# Editing a nanobody against YafQ

The target is the bacterial mRNA interferase YafQ.

Target sequence: MYTLRMQGKFKRDLKLCAKRGYDMSLMWYAAGMLYETGILPPMYLTHRLKGKFSGYYECHITPDWLLIWYISGNEIVFVSTGTHSDLLDR

Starting nanobody, numbered sequentially along the chain: QWQLVESGGGLVQAGGSLRLSCTASGFTVRNHLMGWYRQTAGNEREWVAFINGQGATKYADSVKGRFTISRDNAKNTVYLQMNSLKPEDTAVYYCATIVFPDILKFEPRRYWGQGTPVTVSS

Backbone model:
């Protein structure tokens, strides 16, 4: 089982998702599975990011709702979450 | 008040099958991450299987292909179908749910049933 940690950006992203009326239970399903096992079922389409984000993982909470994290030792660090547009916006 | 009640455990011969049930009260299994765990004497509880509200499932390698987790939302019940049982599957089986009471703290909590014992004899 892992220790979970959130970056400041992730906390802000969660608040935005909640304000938009997203079903936050879907986020907790993924977080709970990562907490217990560090991996997700195939439906989440987990993959490693490349380039400047090498070492990070991305999955799809829903087709347009992304979750980004990395693993450091026994710690899962949540980096960001939101739509493709949110994560690509300046 | 949230409760989880397991049933269906018992004594079975190796190669046999059992179906465990976990009935929830105080919350809806459809809306929660539900899991089965097992524990042998002197050891930590071991995760066996998950089913989430979207129907996604995951299994521990030691039971993959032999065990199936499912749920019946109308009965508010989660099942563990255990086939091709081995003596190594002997344990107390626990139903659990994982919740995040405060969305900003990421502090998961597990709620446990009281367990149902399973003995697999050779």
């Amino acid at each position: 089982m892992y220790t979970l940690r959130m970056q400041g950006k992730f906390k802000r992203d969660l608040k935005l998702c909640a304000k938009r009326g997203y079903d936050m239970s879907l986020m907790w399903y993924a977080a709970g599975m990562l907490y217990e096992t560090g991996i997700l079922p195939p439906m989440y389409l987990t993959h490693r990011l490349k380039g400047k984000f090498s070492g990070y993982y991305e999955c799809h909470i829903t087709p347009d709702w992304l979750l980004i994290w990395y693993i450091s030792g026994n710690e899962i660090v949540f980096v960001s979450t939101g739509t493709h547009s949110d994560l690509l916006d300046r | 008040q949230w409760q989880l009640v397991e049933s269906g455990g018992g004594l079975v011969q190796a190669g046999g099958s059992l179906r465990l049930s976990c009935t929830a009260s105080g919350f809806t299994v459809r809306n929660h991450l539900m899991g089965w765990y097992r524990q042998t004497a002197g050891n930590e509880r071991e995760w066996v299987a998950f089913i989430n509200g979207q129907g996604a499932t995951k299994y521990a390698d030691s039971v993959k292909g032999r065990f199936t987790i499912s749920r019946d939302n109308a009965k508010n019940t989660v099942y563990l179908q255990m086939n091709s049982l081995k003596p190594e599957d002997t344990a107390v089986y626990y139903c659990a749910t994982i919740v995040f009471p405060d969305i900003l703290k990421f502090e998961p909590r597990r709620y446990w049933g009281q367990g149902t014992p399973v003995t697999v004899s050779s």

Every structure and every effect on binding described here is predicted by computation, not measured.

## The CDR loops along the target's W28–E36 helix

Trial 1 changes N to L at position 52, in the nanobody's CDR2. The asparagine lies against target Y29 and M33 and hydrogen-bonds to target Y44. The edit is computed to be unfavorable, so the starting design remains the incumbent, the best design so far and the one that receives the next edit. No reliable complex emerges, but a likely cost is the hydrogen bond, which a leucine side chain cannot make.

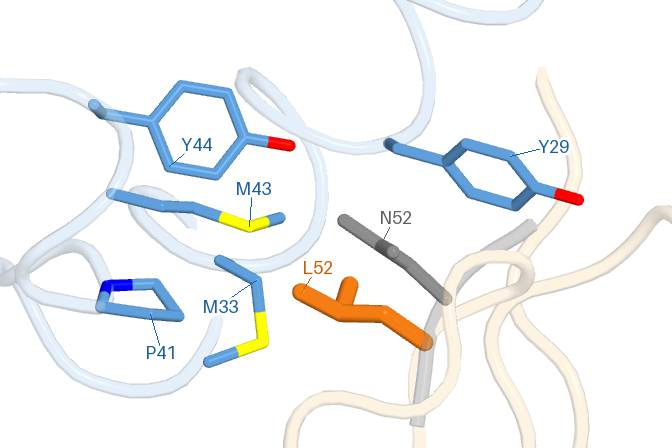
N to L at position 52, with the old side chain in gray, the new one in orange, and target residues including Y29, M33 and Y44 in blue. Here and below, any dashes link polar atoms that lie close in one sampled model; some don't hold up in repeat predictions, and the text doesn't count them.

Trial 2 changes F to Y at position 100, in CDR3, where the ring sits among target L4, W28, A31 and G32. The result is a far poorer predicted binder. Its placement is uncertain, though the added hydroxyl plausibly lacks a polar partner in this hydrophobic patch.

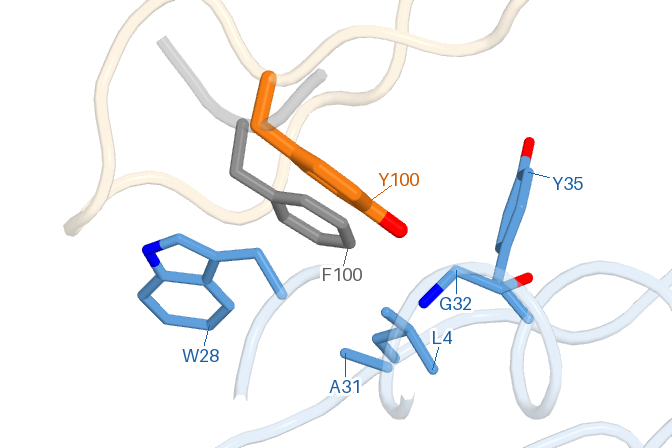
F to Y at position 100, with target L4, W28, A31 and G32.

Trial 3 changes R to G at position 110. This CDR3 arginine touches target M1 and forms a salt bridge with target E36. The edit is predicted to be severely damaging. There is no trustworthy structure to inspect, but glycine gives up the charge pair and may also loosen the loop.

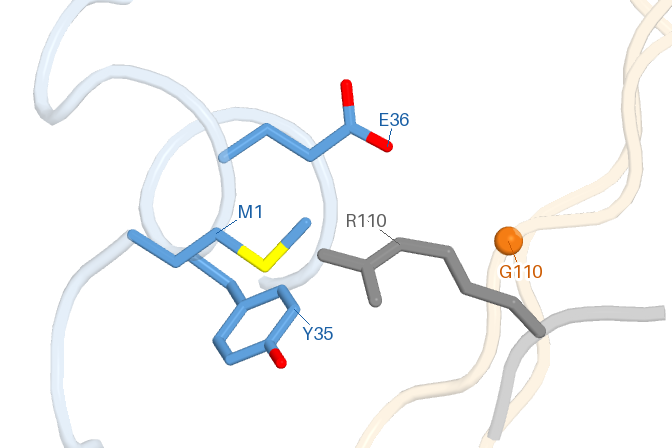
R to G at position 110, with target M1, Y35 and E36.

Trial 4 changes L to T at position 33, in CDR1, where leucine covers target G32 and M33. The variant is far inferior by the score and cannot be placed with confidence. A glycine leaves room on a helix surface, and the shorter, more polar threonine probably fills that room poorly.

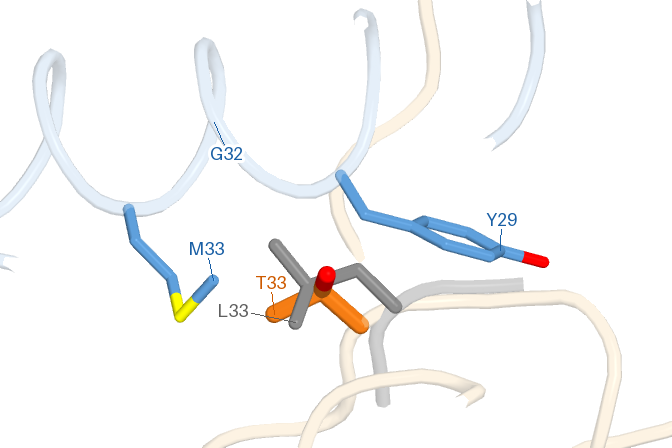
L to T at position 33, with target Y29, G32 and M33.

## CDR3 around target W28, and the edge of CDR1

Trial 5 changes F to L at position 106. This CDR3 phenylalanine meets target L4, M6, F10, W28, A31 and F78, where strands and helices come together. The edit is predicted to be advantageous and enters the incumbent. Leucine keeps target L4, M6, W28 and F78 but loses F10 and A31, while binder I98 gains target Y35. The smaller side chain may let the loop settle with less strain, so touching more residues need not mean fitting better.

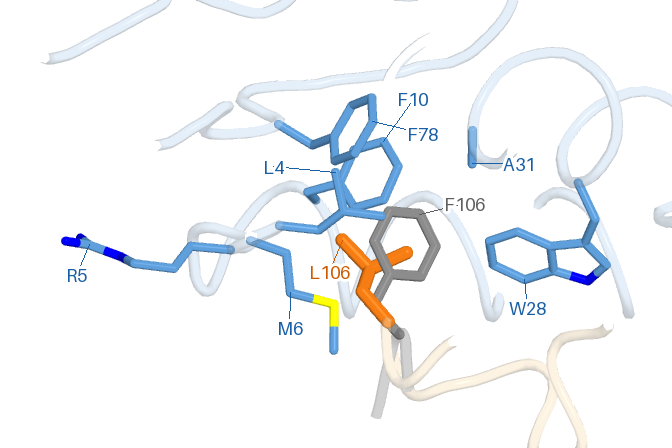
F to L at position 106, with target L4, M6, F10, W28, A31 and F78.

Trial 6 combines two CDR3 edits, I to L at position 98 and K to H at position 105. The isoleucine rests on target Y35 and E36, and the lysine only grazes target M6. The pair is predicted to be neutral and is not kept. The leucine adds target G32, the histidine stays marginal, and binder I103 and L104 pick up target L14 and K11, respectively. These extra contacts bring no evident benefit, although opposing effects of the two edits could cancel.

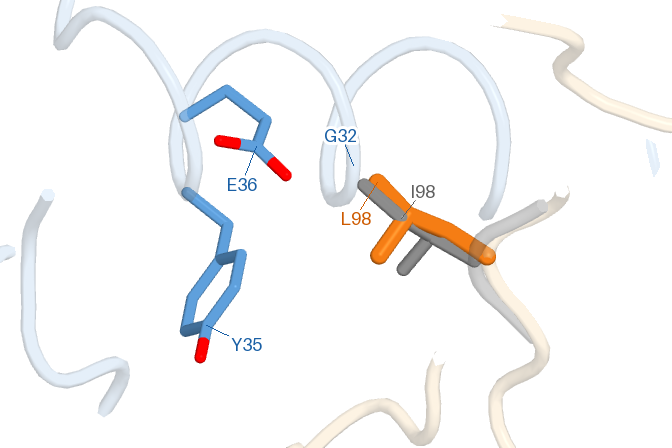
I to L at position 98, with target G32, Y35 and E36.

Trial 7 changes I to Y at position 103, where CDR3 leans on target W28. The edit is predicted to be tolerated, without a clear gain, and the incumbent stands. Tyrosine keeps that contact and extends to target L14, suggesting that there is room for a ring here.

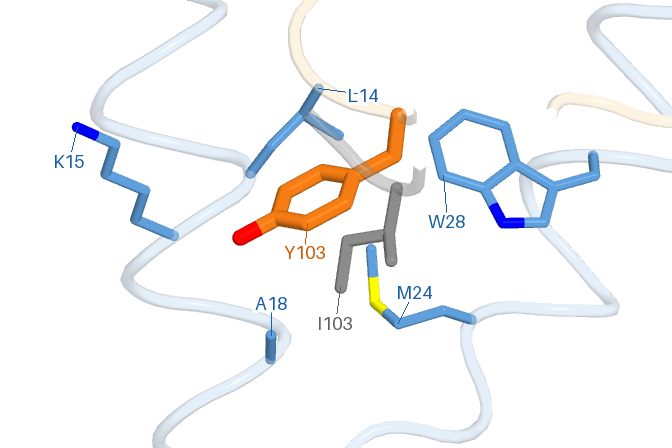
I to Y at position 103, with target L14, K15, A18 and W28.

Trial 8 changes H to R at position 32, a CDR1 residue that just brushes target Y29. This is computed to be strongly unfavorable, and no dependable complex results. So faint a contact does not explain the loss; perhaps arginine disturbs the shape of CDR1.

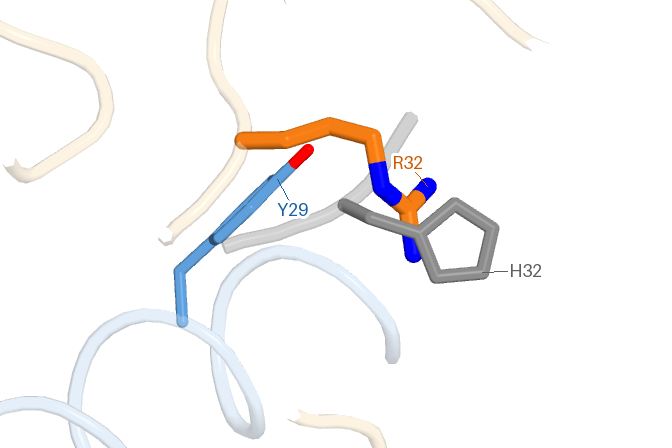
H to R at position 32, with target Y29.

Trial 9 pairs I to Y at position 103 with R to K at position 110. In the incumbent, the isoleucine touches target W28, while the arginine meets target M1 and Y35 and pairs with E36. The variant is a better predicted binder, and both edits are carried forward. Tyrosine again adds target L14. Lysine keeps only the salt bridge, and binder I98 loses contact with target E36. Since the tyrosine alone was neutral, the lysine appears to make the difference, though it may need the tyrosine to do so. Its smaller charged group may fit more easily.

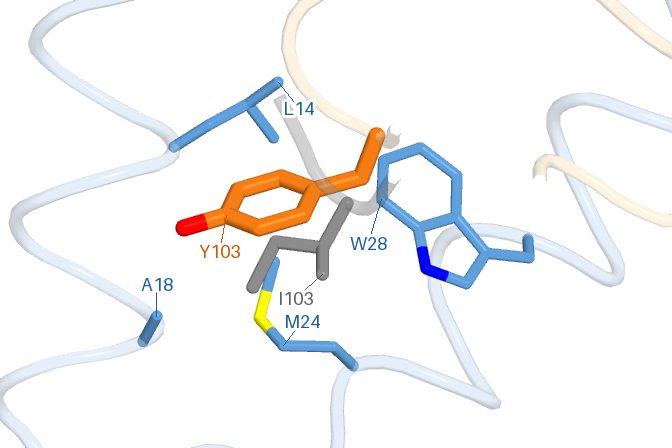
I to Y at position 103, with target L14, A18, M24 and W28.

## CDR2 near target L26

Trial 10 changes Q to N at position 54 and K to R at position 110. The glutamine lies against target L26, Y29 and M43, and the lysine pairs with target E36. Together the edits are predicted to be highly deleterious, leaving the binding arrangement uncertain. Restoring arginine alone would recreate the design from trial 7, so the size of the drop suggests that asparagine also costs something, perhaps through its shorter reach.

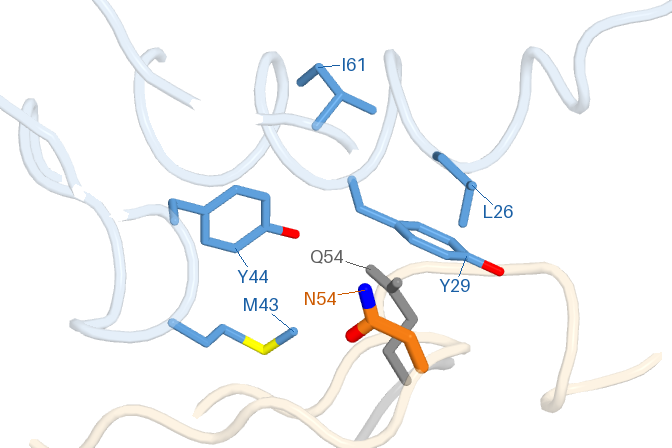
Q to N at position 54, with target L26, Y29, M43 and Y44.

Trial 11 changes Q to W at position 54, starting from the same contacts with target L26, Y29 and M43. By the score, this design is far inferior. Tryptophan retains target L26 and M43 but loses Y29. Read alongside trial 10, this suggests a site suited to glutamine's length and flexibility.

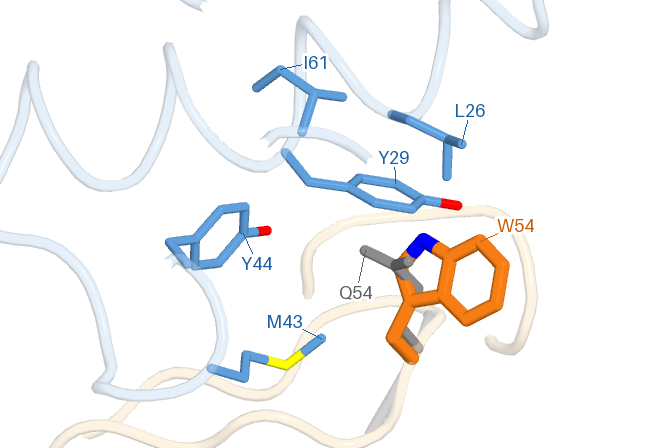
Q to W at position 54, with target L26, Y29, M43 and Y44.

## CDR3 beside the target's L4–M6 strand

Trial 12 changes P to F at position 108, where proline rests against target Y35. The edit is predicted to be very damaging. Phenylalanine touches the same tyrosine, so the contacts offer no explanation. Proline's constraint on the backbone may help hold CDR3 in shape.

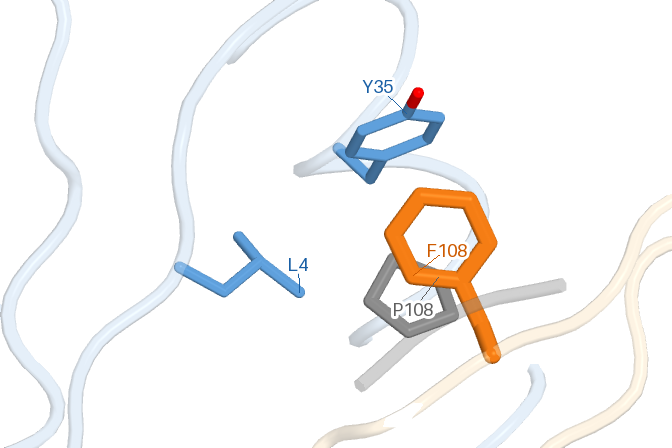
P to F at position 108, with target L4 and Y35.

Trial 13 changes F to W at position 100, amid target L4, W28, A31 and G32. The predicted effect is neutral, and phenylalanine stays. Tryptophan keeps all but target G32, while binder P108 gains target L4. Because a larger ring is accepted, tyrosine's trouble in trial 2 more likely comes from its hydroxyl than from bulk alone, although the incumbents differ.

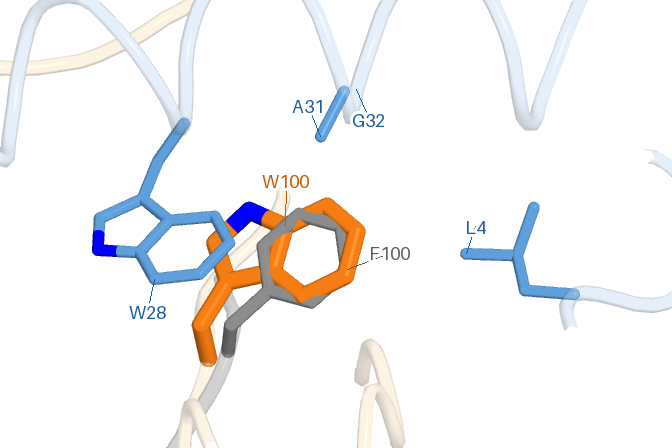
F to W at position 100, with target L4, W28, A31 and G32.

Trial 14 changes K to V at position 105, which has only a glancing contact with target M6. This gives a much poorer predicted binder, with no reliable placement. The contacts do not account for it. Histidine was tolerated here within the pair in trial 6, so valine's branching near the backbone may matter more than the lost charge.

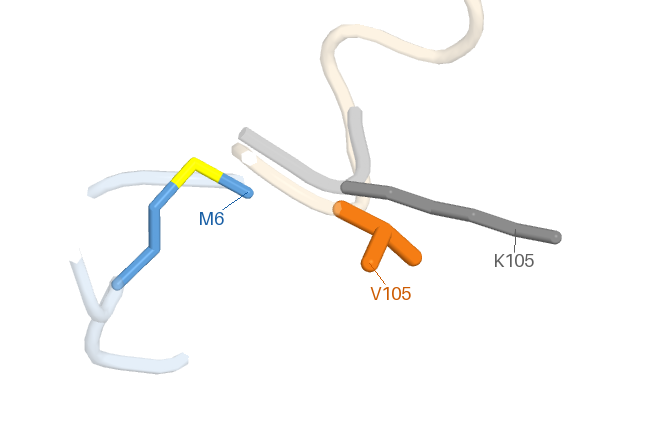
K to V at position 105, with target M6.

## CDR2 against the target's I39–P41 loop

Trial 15 changes K to L at position 58, where lysine lies on target I39. The edit is predicted to be strongly beneficial and joins the incumbent. Leucine touches target T37, I39 and P41, while binder N52 loses target M33. A hydrophobic side chain probably suits this largely nonpolar surface better than a flexible, charged one.

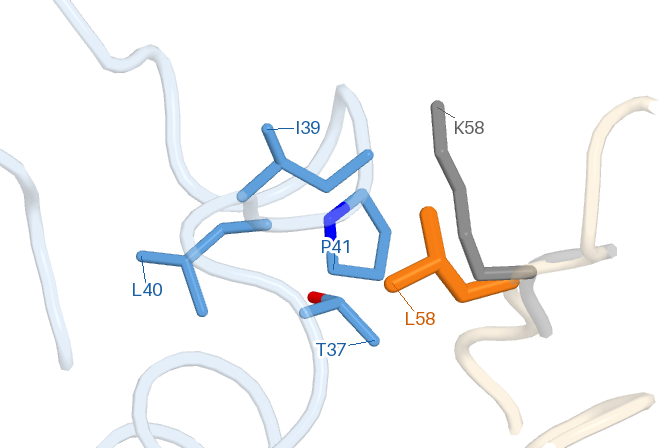
K to L at position 58, with target T37, I39, L40 and P41.

Trial 16 combines H to V at position 32 with L to Q at position 58. The histidine skims target Y29, and the leucine covers target T37, I39 and P41. The pair is computed to be unfavorable and is dropped. Valine remains peripheral, while glutamine touches target P41 and hydrogen-bonds to T37 and the backbone of I39. Binder N52 and Q54 regain target M33 and Y29, respectively, and binder F50 loses target T37. The hydrogen bonds may not repay the cost of shedding water, but neither edit is tested alone.

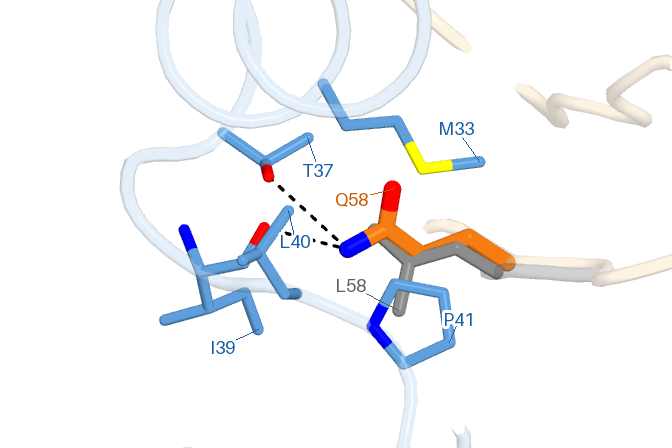
L to Q at position 58, with target M33, T37, I39 and P41.

## The whole interface

The best design is the one from trial 15, a far better predicted binder than the start, with a confidently modelled interface. It carries K to L at position 58, I to Y at position 103, F to L at position 106 and R to K at position 110.

Final sequence: QWQLVESGGGLVQAGGSLRLSCTASGFTVRNHLMGWYRQTAGNEREWVAFINGQGATLYADSVKGRFTISRDNAKNTVYLQMNSLKPEDTAVYYCATIVFPDYLKLEPRKYWGQGTPVTVSS

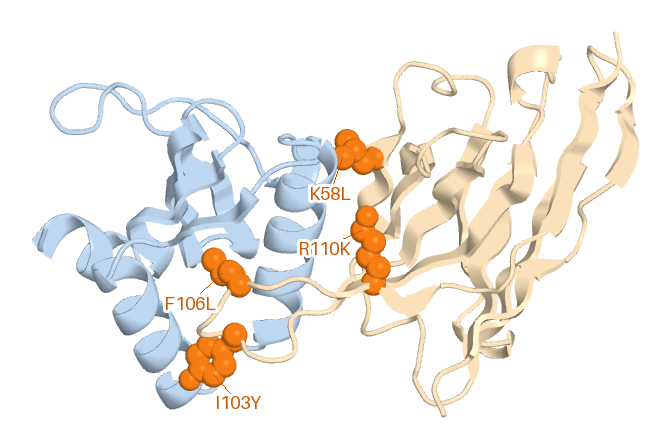
The final complex, with the target in pale blue, the binder in pale orange and the side chains that differ from the start as orange spheres.

The predictions favor well-fitted hydrophobic side chains on the binder: leucine at 33 over target G32 and M33, leucine at 58 against target I39 and P41, phenylalanine or tryptophan at 100 beside target W28, and leucine at 106 by target L4, M6 and F78. They also favor two polar anchors, asparagine at 52 for target Y44 and a positive charge at 110 for target E36, preferably lysine accompanied by tyrosine at 103. Binder N31, Y37, W47, F50, A56 and L104 also make contacts, but their preferences are untested.

The predictions disfavor tyrosine at 100, threonine at 33 and the removal of either anchor. They support keeping glutamine at 54 and proline at 108, and avoiding arginine at 32 and valine at 105, even though those two positions scarcely reach the target.